User: Which surface of the target, a methyltransferase domain-containing protein, is this 71-residue minibinder to cover?

Target: MTAHNNLEEYRDPINYDLEFGGETRKYQFYLEWAQAAAGEVLELACGTGLTTLPLAQAGIAMTGVDIASSMLAYARVKAGNLPVEFIEADARTFRSDKKFAMIYLTGNAFQAFLSDEDQAALLSTVYHHLEPGGRLIFETRNPAGTDLSDEGETGWGQFIDSDGNVVKVSGTQTYDAERSIMHWVTYRDWGYKRTESRIDCRFTAYAALTELLTRYGFRIEHQYADWDRTPFTPSSPLLISVCKKS

Starting binder: MSREEKRRKFLHILKFPPFRRLAEIDDFDDFLEALIENKIKDFMLEYFGFTEDEYYDFVYEVFELLQERRQ

Predicted structure:
């Protein structure tokens, strides 16, 4: 296959949760902001609901949107009787009649919007669906604090799959500096089989991100370097942006 | 995905605390209804790519295994 749809990482929602679940500090950060919002909260690119569902369990009125049907199907199973609405839609064009006190993206999902046009469409969706004075909150990797060097296959970790198998994770990275897009290829090795998946992520520099948010009607209230609200510096690898509509 | 892999993944869902009780249902019609109510049928049709008939046969096989394991 010569083309991909940037969704290859999301083919197996059960193993996705086993590999990527358990980010307690990120969960606490978003919960604190959602509680402060005191209203309905939307997560864009919610996937299997790894953050959506704990927030709903904690009493937040949650809606989740994602384009990946298999991820949402699993999210709905996990939701059980929780009053959470999951909507299959493209975040670039999604429209509803609801307004939200807070909208967030997590898992660096903002970086899946690979062009200026895609980022603009995403921000238009957010602006449309926020209440007056509502907040947009999301994190990205800061290119100035990230090692963007090309890297051949190296070990990235492991996880235990649904059958109890140790799955070794490795991959490559190749950075297209002209387009500011990282190409990751991830290999997952069960011993008896090996799979690969690709994902592209756009890296947006701090100054460009600030200008973009302002242009599309957001005022930055805070930028943090870590989930404990440590202030961001230009060399920080993580950039968490807390923005208000208008 | 092989049928055996599908069975293991389905049984994995039943390990979650809200669903452990489903593994103890001893009436097949009640089991089917519980899978619908918990959105598990919808997930299995989407993720495993089952037709309705394939889903029914698959679920029956797993139900029989669950009855055997309760002994």
């Amino acid at each position: 296959m010569t083309a991909h749809n940037n969704l290859e990482e999301y083919r197996d929602p059960i193993n996705y949760d086993l590999e990527f679940g358990g980010e307690t500090r990120k969960y606490q950060f978003y919960l604190e902001w959602a509680q402060a919002a005191a209203g309905e909260v939307l997560e864009l690119a919610c996937g299997t609901g790894l953050t959506t569902l704990p927030l709903a369990q904690a009493g937040i009125a949650m809606t989740g949107v994602d384009i990946a049907s298999s991820m949402l199907a699993y999210a709905r199973v996990k939701a059980g009787n929780l009053p959470v609405e999951f909507i299959e839609a493209d975040a670039r064009t999604f429209r509803s009649d609801k307004k939200f006190a807070m909208i967030y993206l997590t898992g660096n999902a903002f970086q899946a919007f690979l062009s200026d046009e895609d980022q603009a469409a995403l921000l238009s969706t957010v602006y449309h669906h926020l209440e007056p004075g509502g907040r947009l909150i999301f994190e990205t990797r800061n290119p100035a604090g990230t090692d963007l060097s090309d890297e051949g296959e190296t070990g990235w970790g492991q996880f235990i799959d649904s059958d109890g198998n140790v799955v070794k994770v490795s991959g490559t990275q190749t950075y297209d500096a002209e387009r500011s897009i990282m190409h990751w290829v991830t290999y997952r090795d069960w011993g008896y089989k090996r799979t690969e998946s690709r994902i592209d992520c756009r890296f947006t520099a701090y100054a460009a991100l600030t200008e973009l948010l302002t242009r599309y009607g957001f005022r930055i209230e805070h930028q943090y370097a870590d989930w404990d609200r440590t202030p961001f510096t230009p060399s920080s690898p993580l950039l968490i942006s807390v923005c208000k509509k208008s | 995905m092989s049928r055996e892999e599908k069975r293991r993944k389905f049984l994995h869902i039943l390990k979650f605390p809200p669903f452990r009780r489903l593994a103890e249902i001893d009436d097949f019609d009640d089991f089917l209804e519980a899978l619908i109510e918990n959105k598990i049928k919808d997930f299995m049709l989407e993720y495993f790519g089952f037709t309705e008939d394939e889903y029914y046969d698959f679920v029956y096989e797993v139900f029989e295994l669950l009855q055997e394991r309760r002994q």

Advisor: The site includes the target's helical residues Pro13 to Asn15 and Leu18, a helical face running from Ser69 to Lys78, and loop residues Arg11, Asp12, Ser162, Asp163 and Lys193. All structures and outcomes here are inferred from computer predictions, not measured. Each design makes one or more swaps in the best binder so far, the baseline.

User: The starting binder has no reliable placement on the target, so its Lys9, in helix 1, has no assignable partners. Is K9Y predicted to bind more weakly or more strongly?

Advisor: More weakly, most likely. The placement stays uncertain, so contacts cannot explain the decline.

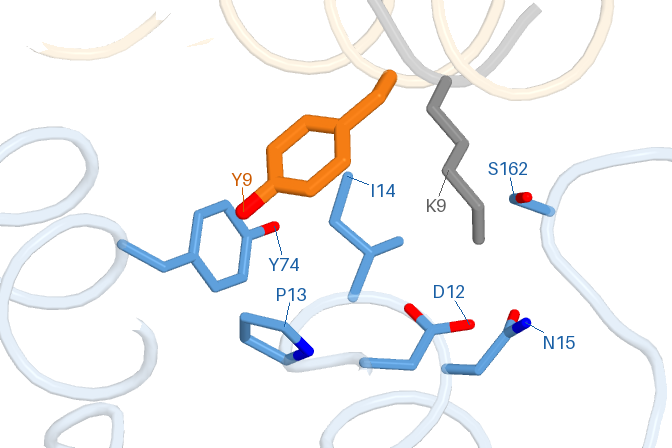
K9Y is shown near target Asp12, Ile14 and Ser162, with the old side chain gray, the new one orange and target residues blue. In every panel, a dashed line is a polar contact in that particular model; the text counts only contacts that most of the models share.

User: Binder His12, on the same helix, also lacks defined partners. Is H12F good or bad for predicted binding?

Advisor: Very good, and it becomes the baseline. The binder now settles into place, with Phe12 against target Ile14, Leu18 and Ser162. A nonpolar ring probably suits this largely hydrophobic patch better than polar histidine does.

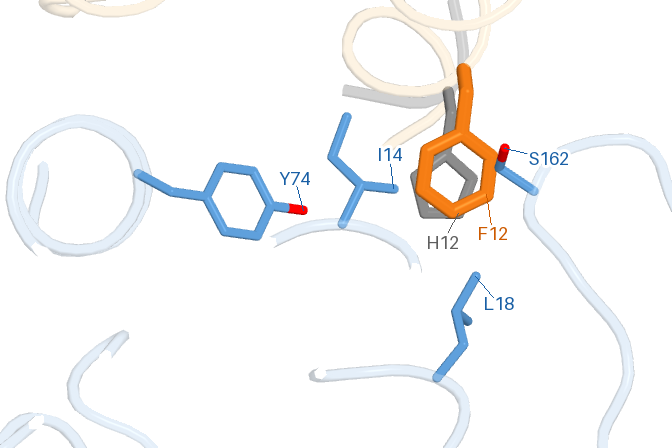
H12F is shown with target Ile14, Leu18, Tyr74 and Ser162.

User: In this baseline, binder Lys9 forms a salt bridge with target Asp12, lies against Ile14 and hydrogen-bonds to Ser162. Is K9M worth pursuing?

Advisor: No, it is predicted to bind far worse, with no dependable placement. Methionine offers a similar length but no charged amine, which suggests that lysine's polar contacts help position the binder.

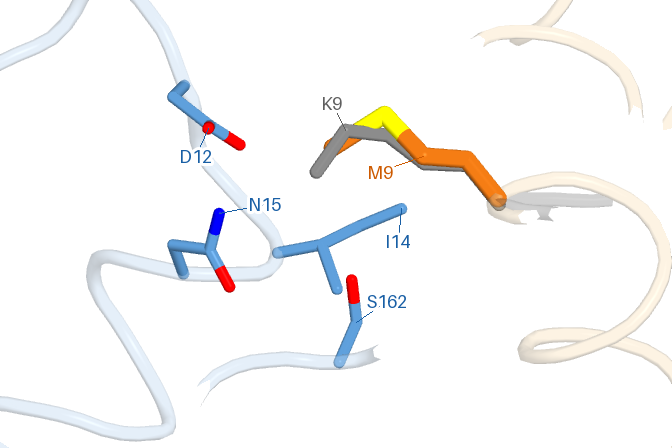
K9M is shown with target Asp12, Ile14 and Ser162.

User: Binder Ile40, in helix 4, touches target Val77. Should we expect I40F to improve things?

Advisor: No, expect a decline. Phe40 still meets Val77, but binder Phe16 loses target Tyr74, and binder Phe43 loses target Pro13. The bulkier ring may shift the neighboring side chains out of position.

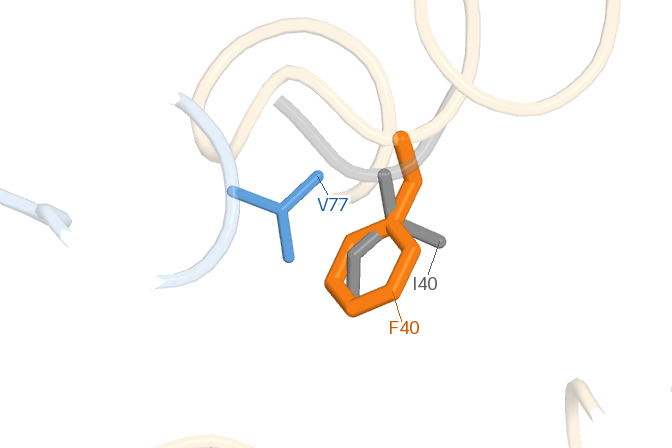
I40F is shown beside target Val77.

User: Binder Glu5 makes a salt bridge with target Lys193, while binder Phe43 sits among target Pro13, Ile14, Ala73, Tyr74 and Val77. Does E5K/F43L gain affinity in the predictions?

Advisor: No, predicted affinity falls sharply, and the binder's position becomes uncertain. Lys5 could repel target Lys193, and leucine could underfill the ring's space, but this design cannot separate those effects.

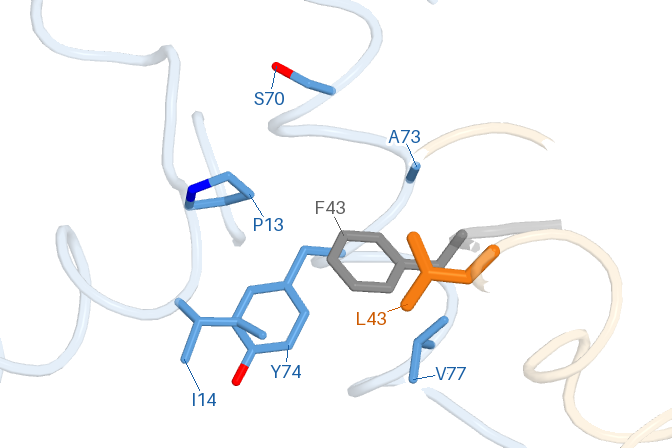
F43L is shown with target Pro13, Ile14, Ala73, Tyr74 and Val77.

User: Binder Tyr47, in helix 4, hydrogen-bonds to target Asp12 and rests against it and Pro13. Would Y47Q be expected to weaken or strengthen binding?

Advisor: Weaken it, most likely. Gln47 keeps the Pro13 contact and hydrogen-bonds to the backbone of target Arg11, but leaves Asp12. The new bond apparently cannot replace what tyrosine's ring and hydroxyl supply together.

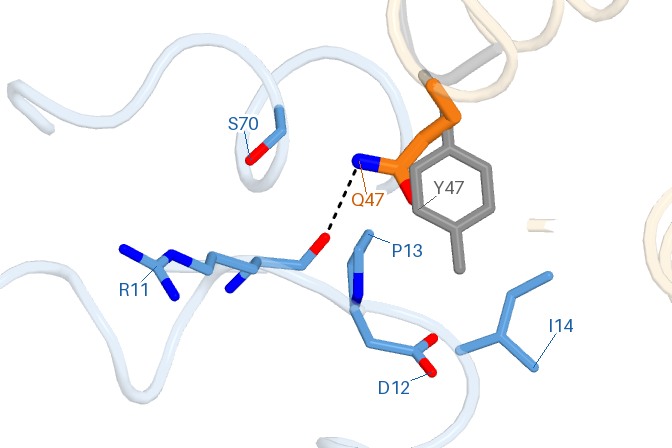
Y47Q is shown with target Arg11, Asp12 and Pro13.

User: K9W replaces the binder lysine that meets target Asp12, Ile14 and Ser162. Good or bad for modelled binding?

Advisor: Very bad, and the model no longer places the binder with confidence. Tryptophan cannot form the salt bridge, and its rigid rings may fit poorly where a slender lysine lies.

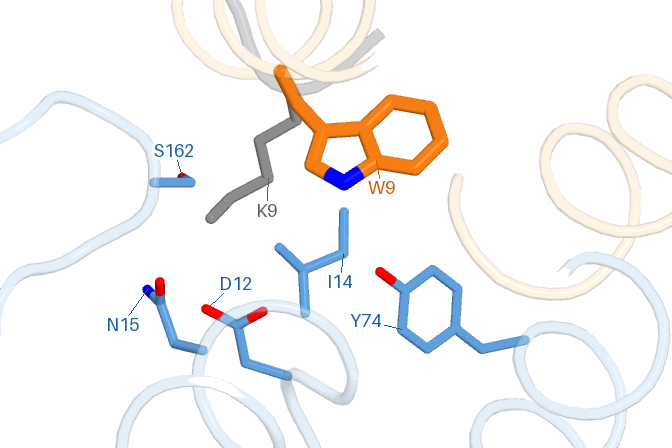
K9W, laid onto the earlier design's pose, is shown with target Asp12, Ile14 and Ser162.

User: Binder Glu46, in helix 4, hydrogen-bonds to target Ser69 and contacts Ser69, Ser70 and Ala73. Is E46I worth pursuing?

Advisor: Yes, it is predicted to bind better, and it joins H12F in the baseline. Ile46 rests against Ser69 and Ser70, without the hydrogen bond or the Ala73 contact. A nonpolar side chain may cover these small residues at less cost than glutamate, which must shed tightly held water.

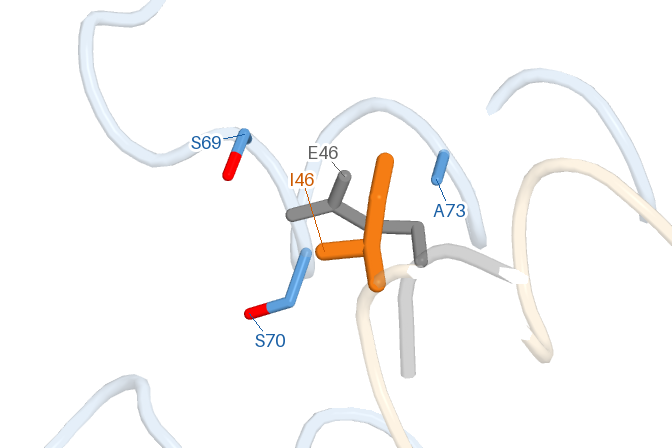
E46I is shown with target Ser69, Ser70 and Ala73.

User: Binder Lys39, in a loop, touches target Arg76 and Val77, and binder Phe43 spans the patch between target Pro13 and Val77. Should we expect an improvement from K39R/F43M?

Advisor: No, a decline is expected. Arg39 retains only Arg76, and Met43 loses Pro13, although binder Ile46 gains target Ala73. Less complete coverage of the hydrophobic surface is a plausible cause, but either swap could be responsible.

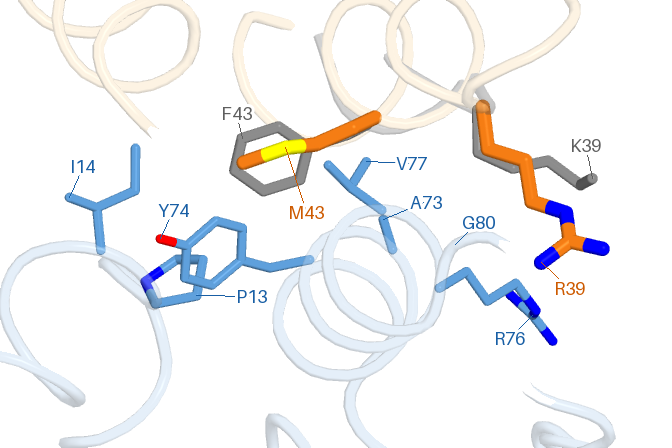
K39R/F43M is shown with target Pro13, Ile14, Tyr74, Arg76 and Val77.

User: Binder Lys9 still links target Asp12, Ile14 and Ser162. Is K9L a predicted gain in affinity?

Advisor: No, it greatly reduces predicted affinity. Leu9 keeps Ile14 but loses the salt bridge and hydrogen bond, and binder Tyr47 loses its own contact with Ile14. Hydrophobic contact alone seems insufficient at position 9.

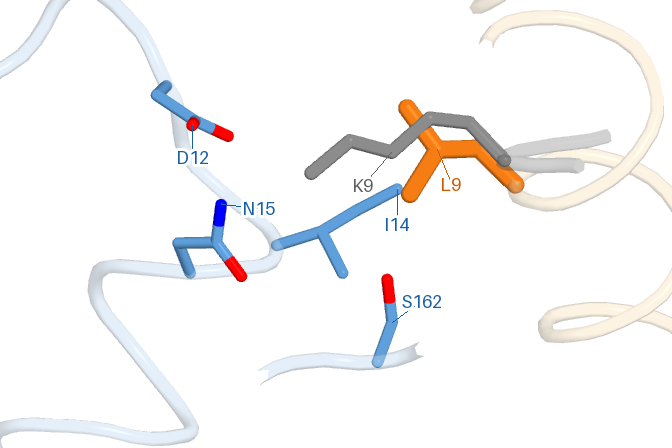
K9L is shown with target Asp12, Ile14 and Ser162.

User: E5G/F43W changes the binder glutamate paired with target Lys193 and the ring lying against target Pro13, Ile14, Ala73, Tyr74 and Val77. Is the prediction weaker or stronger binding?

Advisor: Much weaker, most likely, and no trustworthy arrangement emerges. Glycine removes the charge pair and may loosen helix 1, while tryptophan may crowd the patch. Their separate contributions are unknown.

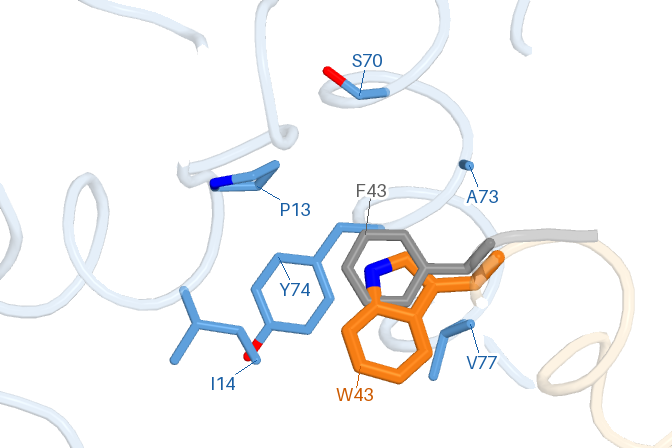
F43W is shown with target Pro13, Ile14, Ala73, Tyr74 and Val77.

User: Binder Phe12 now touches target Ile14 and Ser162, and binder Tyr47 meets target Asp12, Pro13 and Ile14. Is F12A/Y47I good or bad for computed binding?

Advisor: Very bad, leaving the binder without a settled position. Removing both rings probably strips away packing around target Ile14, along with the hydrogen bond to Asp12, though neither swap can be blamed alone.

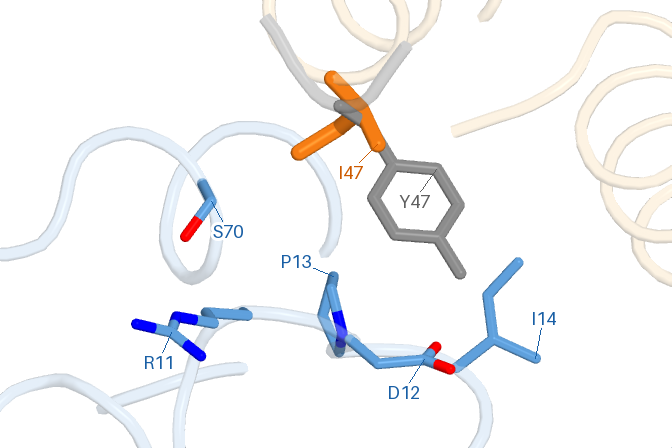
Y47I is shown with target Arg11, Asp12, Pro13 and Ile14.

User: Binder Arg7, in helix 1, and Pro18, in a loop, make no consistent target contacts. Is R7I/P18Q worth pursuing?

Advisor: Yes, better binding is predicted, and both swaps enter the baseline. Ile7 still has no regular partner, Gln18 only grazes target Val77 and Lys78, and binder Ile46 loses target Ser69. These contacts do not explain the gain or reveal which swap provides it.

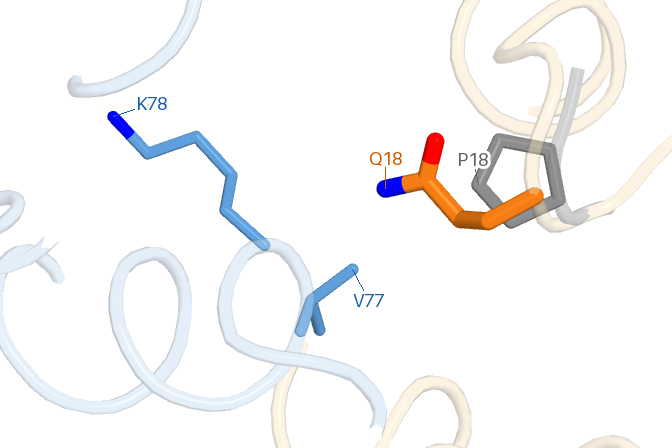
P18Q is shown with target Val77 and Lys78.

User: Binder Phe16, in a loop, leans on target Tyr74. Should we expect F16M to help?

Advisor: No, expect no meaningful change, so the baseline keeps Phe16. Met16 also reaches Tyr74, suggesting that a sizable nonpolar side chain can serve here without being aromatic.

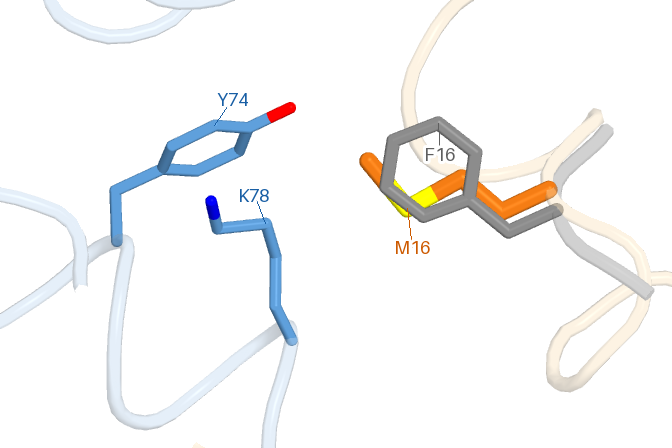
F16M is shown with target Tyr74 and Lys78.

User: In this baseline, binder Phe12 contacts target Ile14, Leu18 and Ser162. Does the reversal F12H raise predicted affinity?

Advisor: No, predicted affinity drops. His12 keeps only Ser162, consistent with a polar ring being a poorer partner for the hydrocarbon side chains of Ile14 and Leu18.

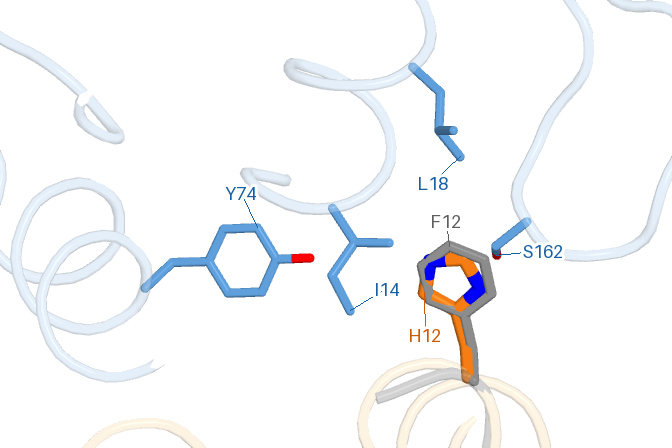
F12H is shown with target Ile14, Leu18 and Ser162.

User: With F12L, binder leucine takes over that same spot by target Ile14, Leu18 and Ser162. Would modelled binding be weaker or stronger?

Advisor: Far weaker, most likely. Leu12 only brushes Ile14 and Ser162, and binder Lys39 loses target Val77. Since leucine fares worse than histidine, the reach and flat shape of a ring appear to matter as well as hydrophobicity.

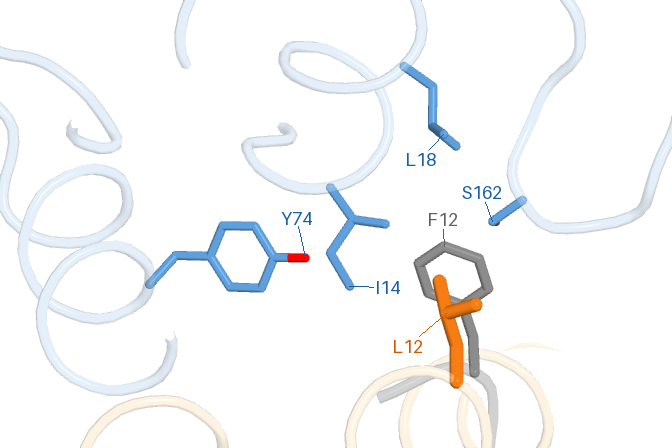
F12L is shown with target Ile14, Leu18 and Ser162.

User: Binder Ile46 currently touches just target Ser70. Is I46Q good or bad for predicted binding?

Advisor: Bad. Gln46 hydrogen-bonds to target Ser69 but gives up Ser70. Glutamate and glutamine both make that bond and both trail isoleucine, so the drawback is probably polarity in general, beyond charge alone.

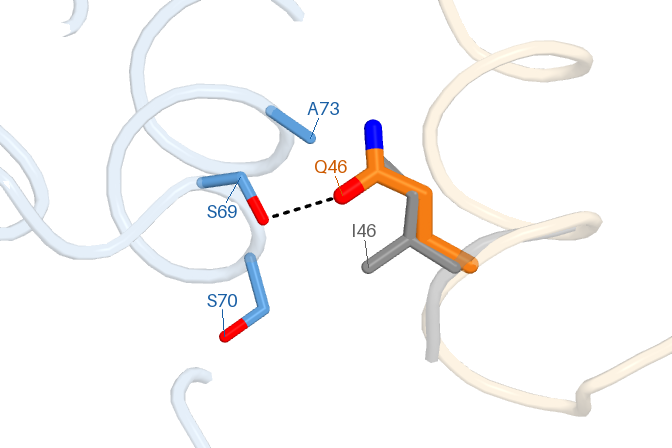
I46Q is shown with target Ser69, Ser70 and Ala73.

User: K9V/F43V replaces binder Lys9, which meets target Asp12, Ile14 and Ser162, and binder Phe43, which covers the patch around target Tyr74. Is a gain in affinity predicted?

Advisor: No, a large loss is predicted, and the binder's placement is unresolved. Valine cannot make lysine's polar bonds and is probably too short to replace the ring, though the two effects are not separated here.

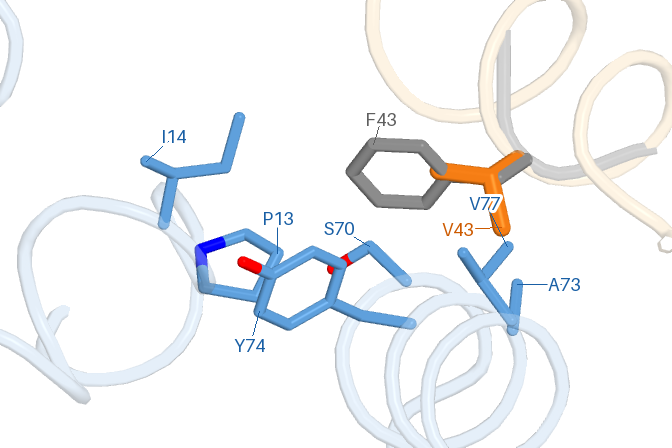
F43V, laid onto the earlier design's pose, is shown with target Pro13, Ile14, Tyr74 and Val77.

User: Which design is best overall?

Advisor: The one carrying R7I/H12F/P18Q/E46I. It has a confidently modelled interface and is predicted to bind far better than the start.

Final binder: MSREEKIRKFLFILKFPQFRRLAEIDDFDDFLEALIENKIKDFMLIYFGFTEDEYYDFVYEVFELLQERRQ

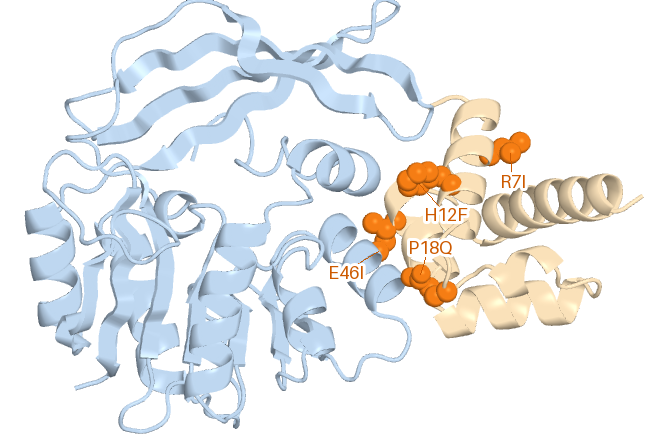
The whole final complex is shown with the target pale blue, the binder pale orange and the side chains that differ from the start as orange spheres.

User: What does this target want from a binder?

Advisor: The predictions favor aromatic packing around target Ile14, bordered by specific polar contacts. On binder helix 1, that means phenylalanine at position 12 and lysine at position 9, reaching target Asp12 and Ser162. On helix 4, they favor Tyr47 against target Asp12 and Pro13, Ile40 against target Val77, and nonpolar Ile46 over target Ser70. Binder Phe43 spans the hydrophobic patch and looks worth keeping, although every replacement comes with another swap.

Around this core, the model has binder Arg8 pairing with target Asp163, binder Ile13 touching target Ile14, and binder Phe19 and Lys39 meeting target Val77. Binder position 16 accepts phenylalanine or methionine, while Ile7 and Gln18 are supported only as a pair.

The predictions argue against uncharged replacements for binder Lys9, histidine or leucine at 12, a bulky ring at 40, glutamine at 47, and trading nonpolar contact for a hydrogen bond at 46.